Researcher: What is the target, and how does the starting design sit on it?

Target: MIKNLIIALAIIGTAASAQTRPNPGQRPGARPGQAKERIESAKIGFITRELQLTPDEAKAFWPIYNAMEDELKKANRDPLREGLKTVRGEGGIDNLSDAQARELLAEIDKVGAEREAVRRTYQKEFLKVLPPQKVLKLHVAERKFKQEVMERLRDARKGEGPAPRT

Starting design: MNKELARKLRKALKKAMKYMSPEERLLAQAQLDKMLDPDAPPDEQWDAMEYFMDVLEAVEDLPEEVKEEMYELILQLIEA

Folding the sequences together gives this model.
């Protein structure tokens, strides 16, 4: 029973971590070589192209998008760390008190609500700087980006190999 | 070749497990398995990849070079 709590935390965290930290004006060049930042830069390029952002739109949009992703990341990672720390401190889920388990379940509910509130707030902010069509396209572009990245992983794993670049 | 990168990533996780609690090991392995699952929807694979990295960052004593090795292998899998 309590083993499903870790899986539930994983599912909530996974569903909520749909972001990177893209910011065209704040280049990751200050910390080159980190793989996560290179994935983030690829996302920025993809979304910019898919939305056909004008230079003025890009200047206004990306700081707002980056702020949203920072908020979503915090809402996800902080509860995960604290939850894992609690479980480690007790020696495993089976050793949690009823009160501790209820607290972790409440944190799961809280994460979902916080992320929804963040997304609603930032959708209003996007509409201040982009036409509604491009805000709708943003949702499609985010899903499309994820699909393209994961399809490259599928090709690699089946031994089919993506087209060699080298 | 790309099978080789996936194998290297799984091996790197196995070596990293000595720094992890049993719950962290289960969670990290489950996310890696989902990320690499050929039958999983791409959105679920992506979410598993992000959560895998979040789990690694949540491990209190996991050395940065061990995390970076796995992150670099993930990037190579994506770029291959």

Modeller: The target is a sensor of an ECF-type sigma factor from unclassified Cryomorphaceae, possibly just one domain. The binder has 80 residues in four helices. Its third helix lays W46 against the target's I39, F145, K146, V149 and M150, with Q45 and M49 also meeting M150. Its second helix reaches the target's L84, V87 and R157, and its fourth lies along A35, R38, V149 and L153. Every structure and outcome here is computed, and none is measured in an assay.

Researcher: True or false: L to V at position 36 with L to Q at position 75 would outperform the starting design.

Modeller: False, it is predicted to underperform. In the second helix, L36 makes a backbone hydrogen bond to the target's R157. In the fourth, L75 rests against the target's A35 and R38. The mutant cannot be placed reliably, so its contacts are unknown, and the start remains the running best.

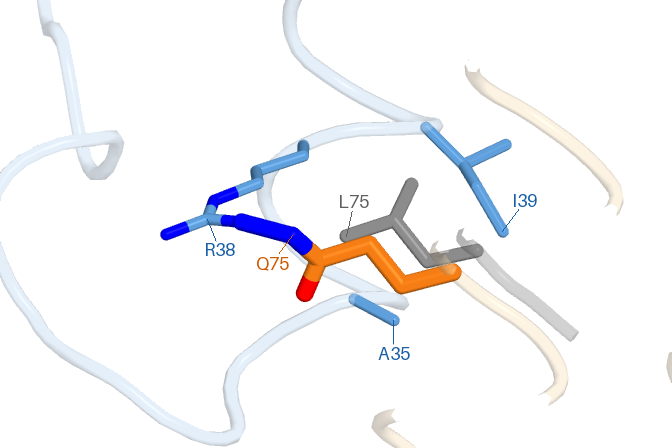
L to Q at position 75 near the target's A35, R38 and I39, with the old side chain gray, the new one orange and target residues blue. In every panel, a dashed line is a polar contact in that particular model; the text follows the consensus of the predictions, so the two can differ.

Researcher: Does Q to L at position 45 with M to F at position 49 strengthen, weaken or preserve binding?

Modeller: It greatly weakens it, by this estimate. Both original residues touch the target's M150, and Q45 hydrogen-bonds to its R154. Leucine cannot make that side-chain bond, and phenylalanine is stiffer than methionine, but without a dependable structure either explanation is a guess.

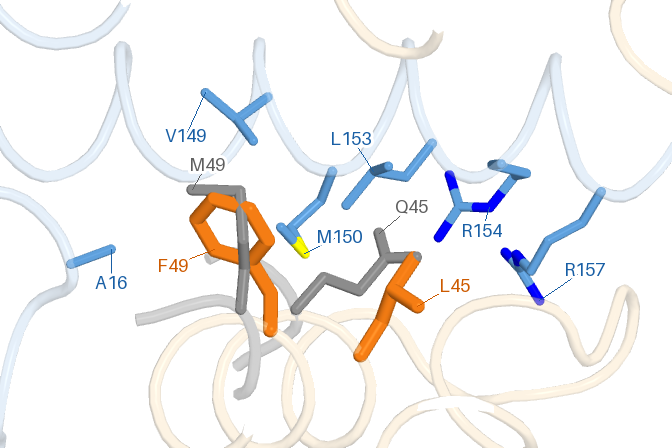
Q to L at position 45 and M to F at position 49, near the target's M150 and R154.

Researcher: Does L to Y at position 36 with Q to M at position 45 impair binding?

Modeller: No, predicted binding improves greatly. Y36 keeps the backbone bond and now also lies against the target's L153 and R157. M45 trades a hydrogen bond for contact across the target's M150, L153 and R154. Together they probably cover this greasy patch better, since even arginine has a nonpolar stem. Both substitutions carry forward into the new running best.

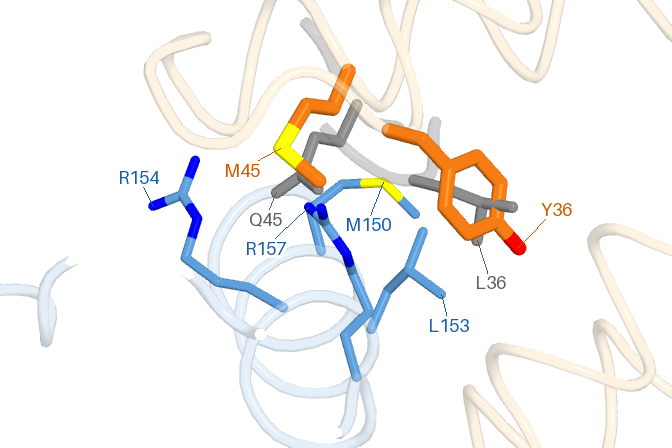
Q to M at position 45 and L to Y at position 36, near the target's M150, L153, R154 and R157.

Researcher: Does A to D at position 40 with I to L at position 74 tighten or loosen the complex?

Modeller: It loosens the modelled complex considerably. Loop position 40 keeps its backbone bond to the target's R154, and position 74, in the fourth helix, still meets the target's I39. The contacts do not explain the loss.

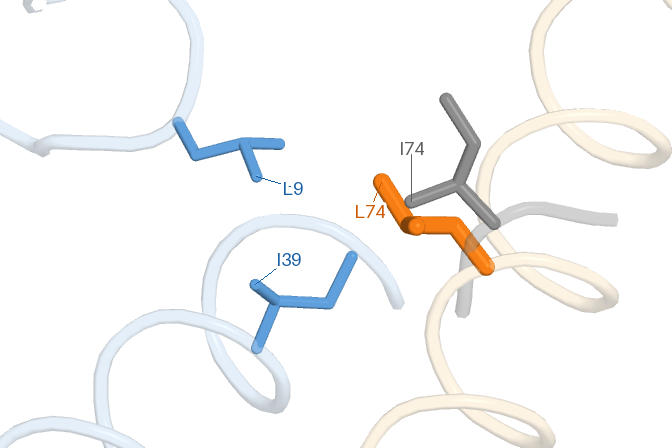
I to L at position 74, near the target's L9 and I39.

Researcher: Does E to P at position 24 with Y to R at position 71 sacrifice binding strength?

Modeller: Yes, a great deal of predicted strength. P24 still touches the target's L84 but loses the salt bridge to R88, and proline can strain the second helix. In the fourth helix, Y71 covers the target's A35, K36 and I39, whereas arginine only grazes A35 and I39. Either loss could matter.

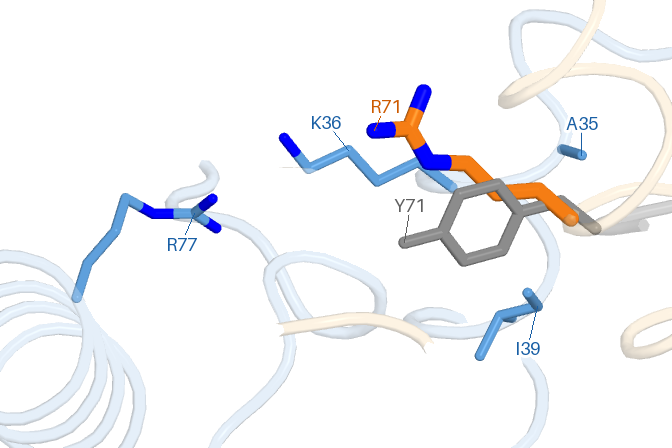
Y to R at position 71, near the target's A35, K36 and I39.

Researcher: True or false: M to F at position 35 with L to I at position 77 would outperform the running best.

Modeller: False, they are predicted to roughly tie. In the second helix, M35 only brushes the target's L153, while F35 reaches M150, L153 and R157. In the fourth, L77 touches the target's V149, R152 and L153 and makes a backbone bond to R152, while I77 keeps only L153. The binder repositions, and gains may offset losses. Neither substitution is kept.

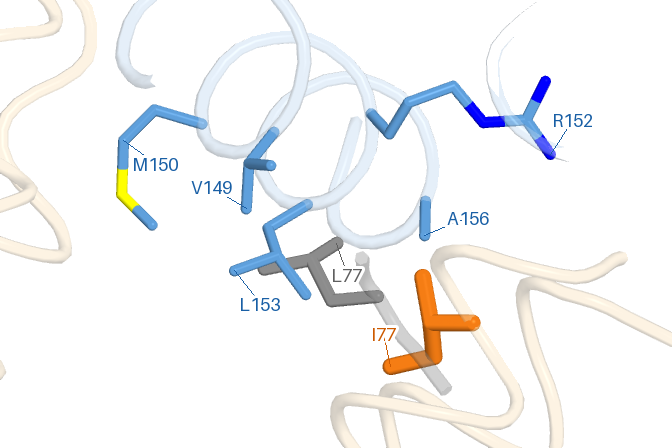
L to I at position 77, near the target's V149, R152 and L153.

Researcher: What is your estimate for S to Y at position 21 with L to F at position 77?

Modeller: Expected binding weakens sharply. Loop residue Y21 makes fuller contact with the target's R88 than serine does. F77 keeps the backbone bond but exchanges the target's V149 for A156, and the binder's D54 loses a hydrogen bond to the target's N76. The ring may fit poorly at 77, though the two effects cannot be separated.

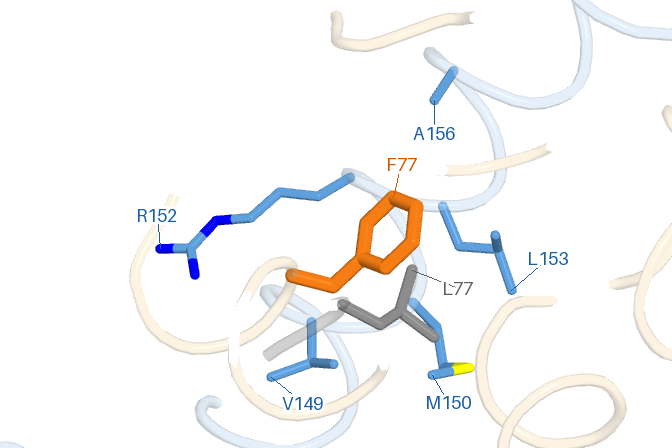
L to F at position 77, near the target's V149, R152, L153 and A156.

Researcher: Does Q to M at position 31 with L to I at position 77 impair binding?

Modeller: Yes, predicted binding is severely impaired. Neither residue at 31, in the second helix, makes lasting contact with the target. I77 again loses the target's V149 and R152, and the binder's Y36 and M45 come away from L153. F35 may have compensated for isoleucine in the earlier tie, although M31 could also do indirect harm.

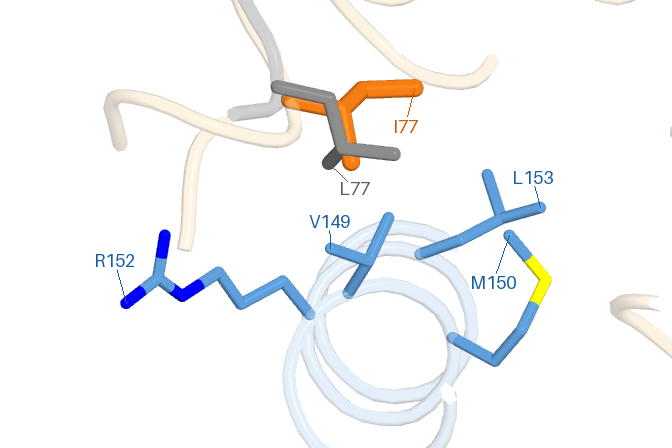
L to I at position 77, beside the target's V149, M150, R152 and L153.

Researcher: Does M to Q at position 45 with E to D at position 68 tighten or loosen the complex?

Modeller: It loosens it in the model. Restoring glutamine leaves only the target's M150 in contact at 45. In the fourth helix, E68 hydrogen-bonds to the target's backbone at Q34 and A35, while the shorter aspartate touches P32 instead as the binder moves. Both plausibly contribute.

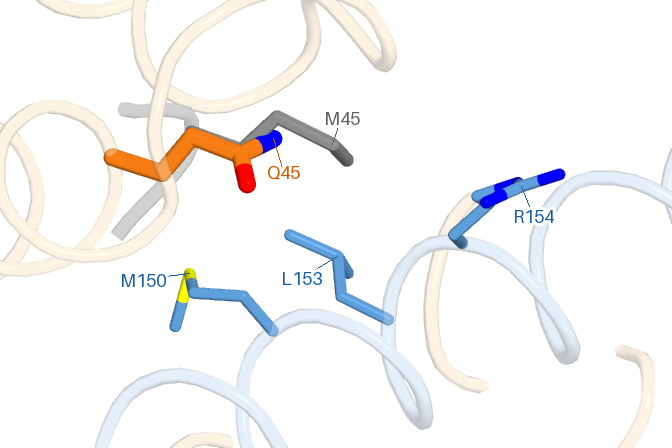
M to Q at position 45, near the target's M150, L153 and R154.

Researcher: Does P to D at position 41 with D to W at position 47 sacrifice strength?

Modeller: Yes, predicted strength falls. Loop position 41 only skims the target's R154 either way. In the third helix, D47 rests against the target's A10, but tryptophan, for all its bulk, merely brushes A10 and I11. The binder's D54 also loses its salt bridge to the target's R77, which may add to the cost.

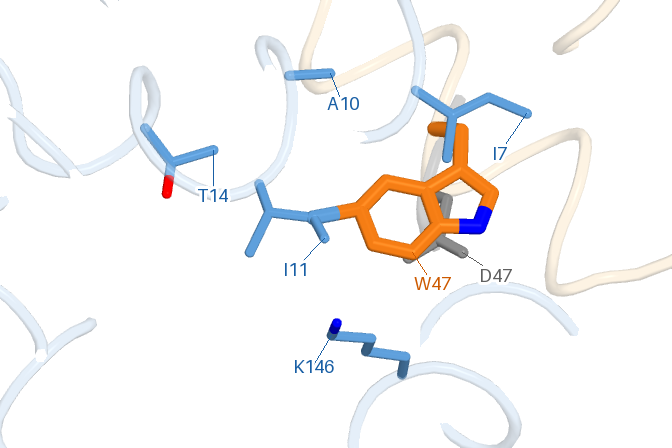
D to W at position 47, near the target's A10, I11 and K146.

Researcher: True or false: W to Y at position 46 with D to Y at position 47 would outperform the running best.

Modeller: False, it is predicted to fall far short. Y46 retains the target's K146 and M150 but loses T14, F145 and V149. Y47 leaves the target's A10 and hardly reaches K146. The binder's L77 and I78 lose hydrophobic contacts too, suggesting that this pair unsettles the central patch.

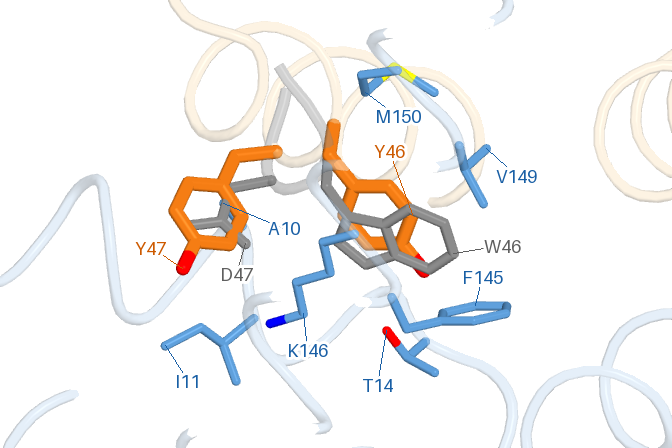
W to Y at position 46 and D to Y at position 47, near the target's F145, K146, V149 and M150.

Researcher: How do you estimate A to H at position 40 with L to K at position 77 affects binding?

Modeller: It weakens it greatly, by this estimate. The original residues make backbone bonds to the target's R154 and R152, and the mutant has no trustworthy placement. Lysine would bring positive charge beside the target's R152 and hydrophobic V149 and L153, a plausible mismatch.

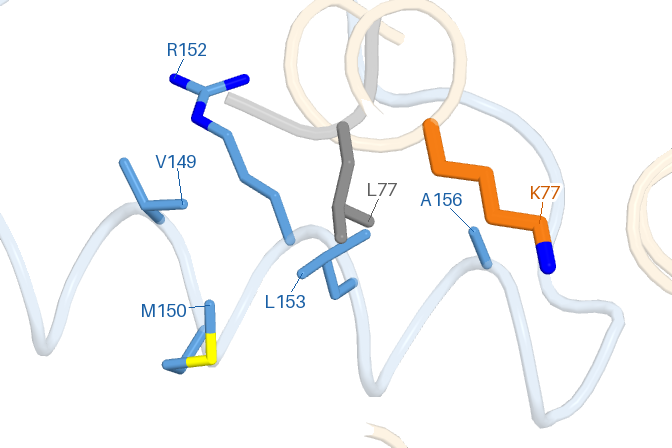
L to K at position 77, near the target's V149, R152 and L153.

Researcher: Does M to T at position 49 with E to S at position 79 impair binding?

Modeller: Yes, heavily, in the prediction. M49 touches the target's M150, and E79, late in the fourth helix, pairs with its R38. Threonine has less reach and serine has no charge, but the mutant's position is too uncertain to confirm either explanation.

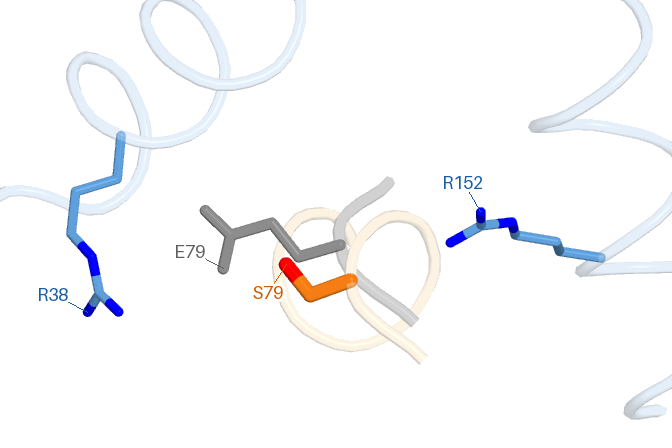
E to S at position 79, near the target's R38 and R152.

Researcher: Does M to G at position 1 with E to I at position 68 tighten or loosen the complex?

Modeller: The computed complex loosens. Glycine gives up the binder tip's contact with the target's A156. I68 touches the target's P32, but its side chain cannot hydrogen-bond to the backbone as glutamate does. The binder settles differently and loses its salt bridge to the target's R77. The lost polar contacts may be responsible.

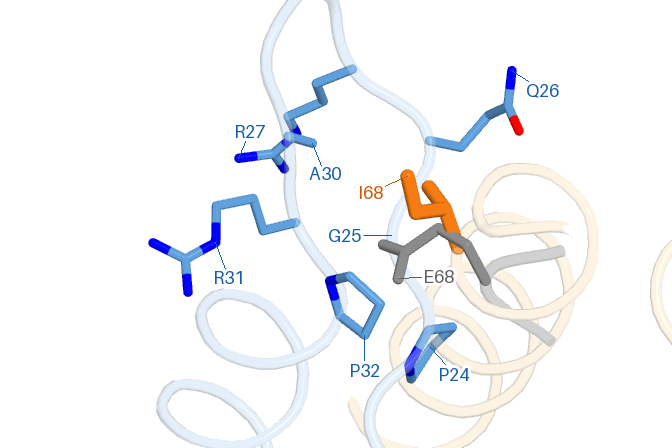
E to I at position 68, near the target's A30, R31 and P32.

Researcher: Does M to E at position 35 with D to H at position 54 sacrifice strength?

Modeller: Yes, the predicted sacrifice is large. D54, in the third helix, hydrogen-bonds to the target's N76 and pairs with R77. Histidine removes that negative charge, while E35 could put one near the target's hydrophobic L153. No reliable arrangement emerges to distinguish these possibilities.

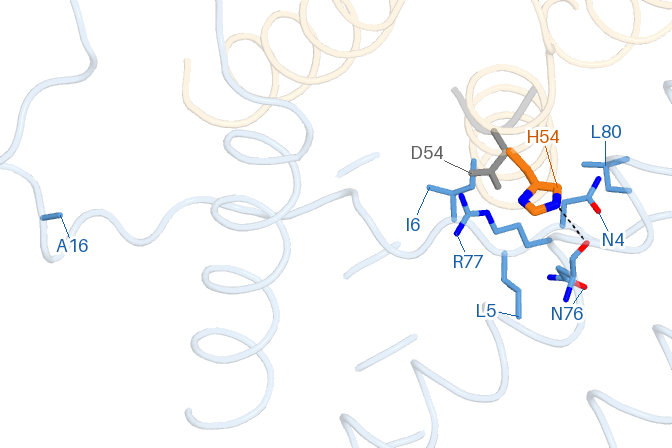
D to H at position 54, near the target's N76, R77 and L80.

Researcher: True or false: I to V at position 78 with A to R at position 80 would outperform the running best.

Modeller: False, the prediction is about level. In the fourth helix, V78 keeps isoleucine's contacts with the target's I39, F145 and V149 and the backbone bond to R152. At the binder's end, R80 brings a like charge near the target's R152, which alanine only grazes. D54 loses its polar contacts without evident cost, so they may not be essential. Neither substitution is kept.

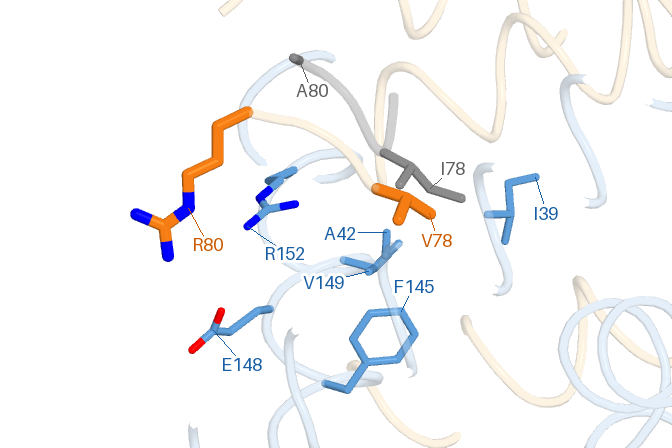
I to V at position 78 and A to R at position 80, near the target's I39, F145, V149 and R152.

Researcher: Does E to L at position 68 with L to K at position 75 strengthen, weaken or preserve binding?

Modeller: It weakens it, by this estimate. L68 loses the bonds to the target's backbone and finds no stable partner. K75 retains only the target's R38, giving up A35 and I39, and the binder moves. All three mutants that replace E68 do worse, suggesting its length and charge matter, though each carries another substitution.

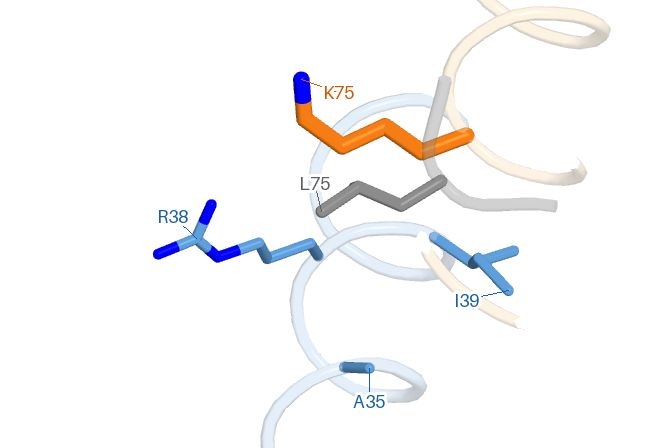
L to K at position 75, near the target's A35, R38 and I39.

Researcher: Does E to Y at position 23 with W to Y at position 46 impair binding?

Modeller: No, predicted binding improves. In the second helix, E23 touches only the target's V87, whereas Y23 nestles among G83, L84, V87, I93 and L104, a hydrophobic surface likely to suit a ring. Y46 now holds the target's F145, K146, V149 and M150. As the binder readjusts, its D47 forms a salt bridge with K146, which the earlier Y46 mutant, carrying Y47, could not do. Neither substitution earns the credit alone, and both enter the running best.

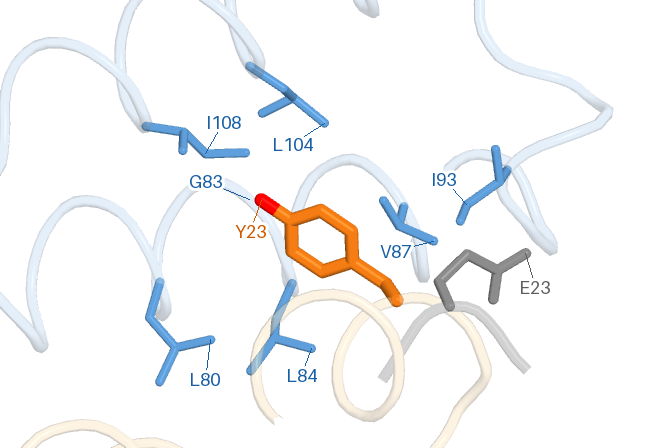
E to Y at position 23, near the target's G83, L84, V87, I93 and L104.

Researcher: Which design is best overall?

Modeller: That last mutant, carrying Y23, Y36, M45 and Y46. It is predicted to bind far better than the start, with a confidently modelled interface.

Final design: MNKELARKLRKALKKAMKYMSPYERLLAQAQLDKMYDPDAPPDEMYDAMEYFMDVLEAVEDLPEEVKEEMYELILQLIEA

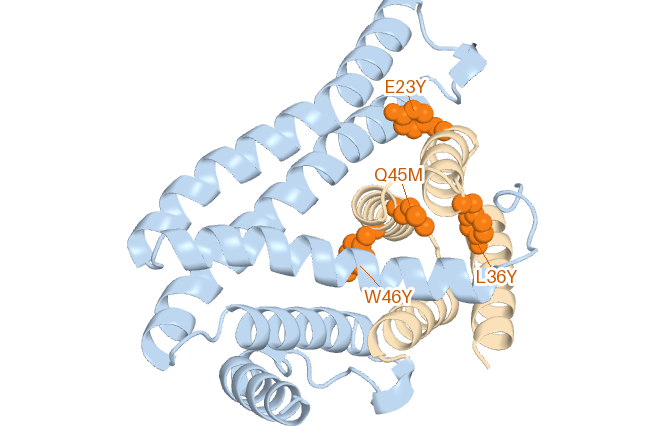
The whole final complex, with the target pale blue, the binder pale orange and side chains that differ from the start as orange spheres.

Researcher: What does this target want from a binder?

Modeller: The predictions favor broad hydrophobic coverage of the target's F145, V149, M150 and L153, using methionines at binder positions 45 and 49, an aromatic at 46, leucine at 77, and isoleucine or valine at 78. They favor tyrosine at 23 for the patch around the target's V87, tyrosine at 36 beside its R157, and Y71 and L75 over its A35 and I39.

Around these, they favor acidic binder residues: E68 for the target's backbone near A35, D47 for K146, E79 for R38 and, less certainly, D54 for R77. They disfavor positive charges at binder positions 71, 75 and 77, and bulky rings at 47. Because every mutant changes two positions, these preferences are inferences from pairs.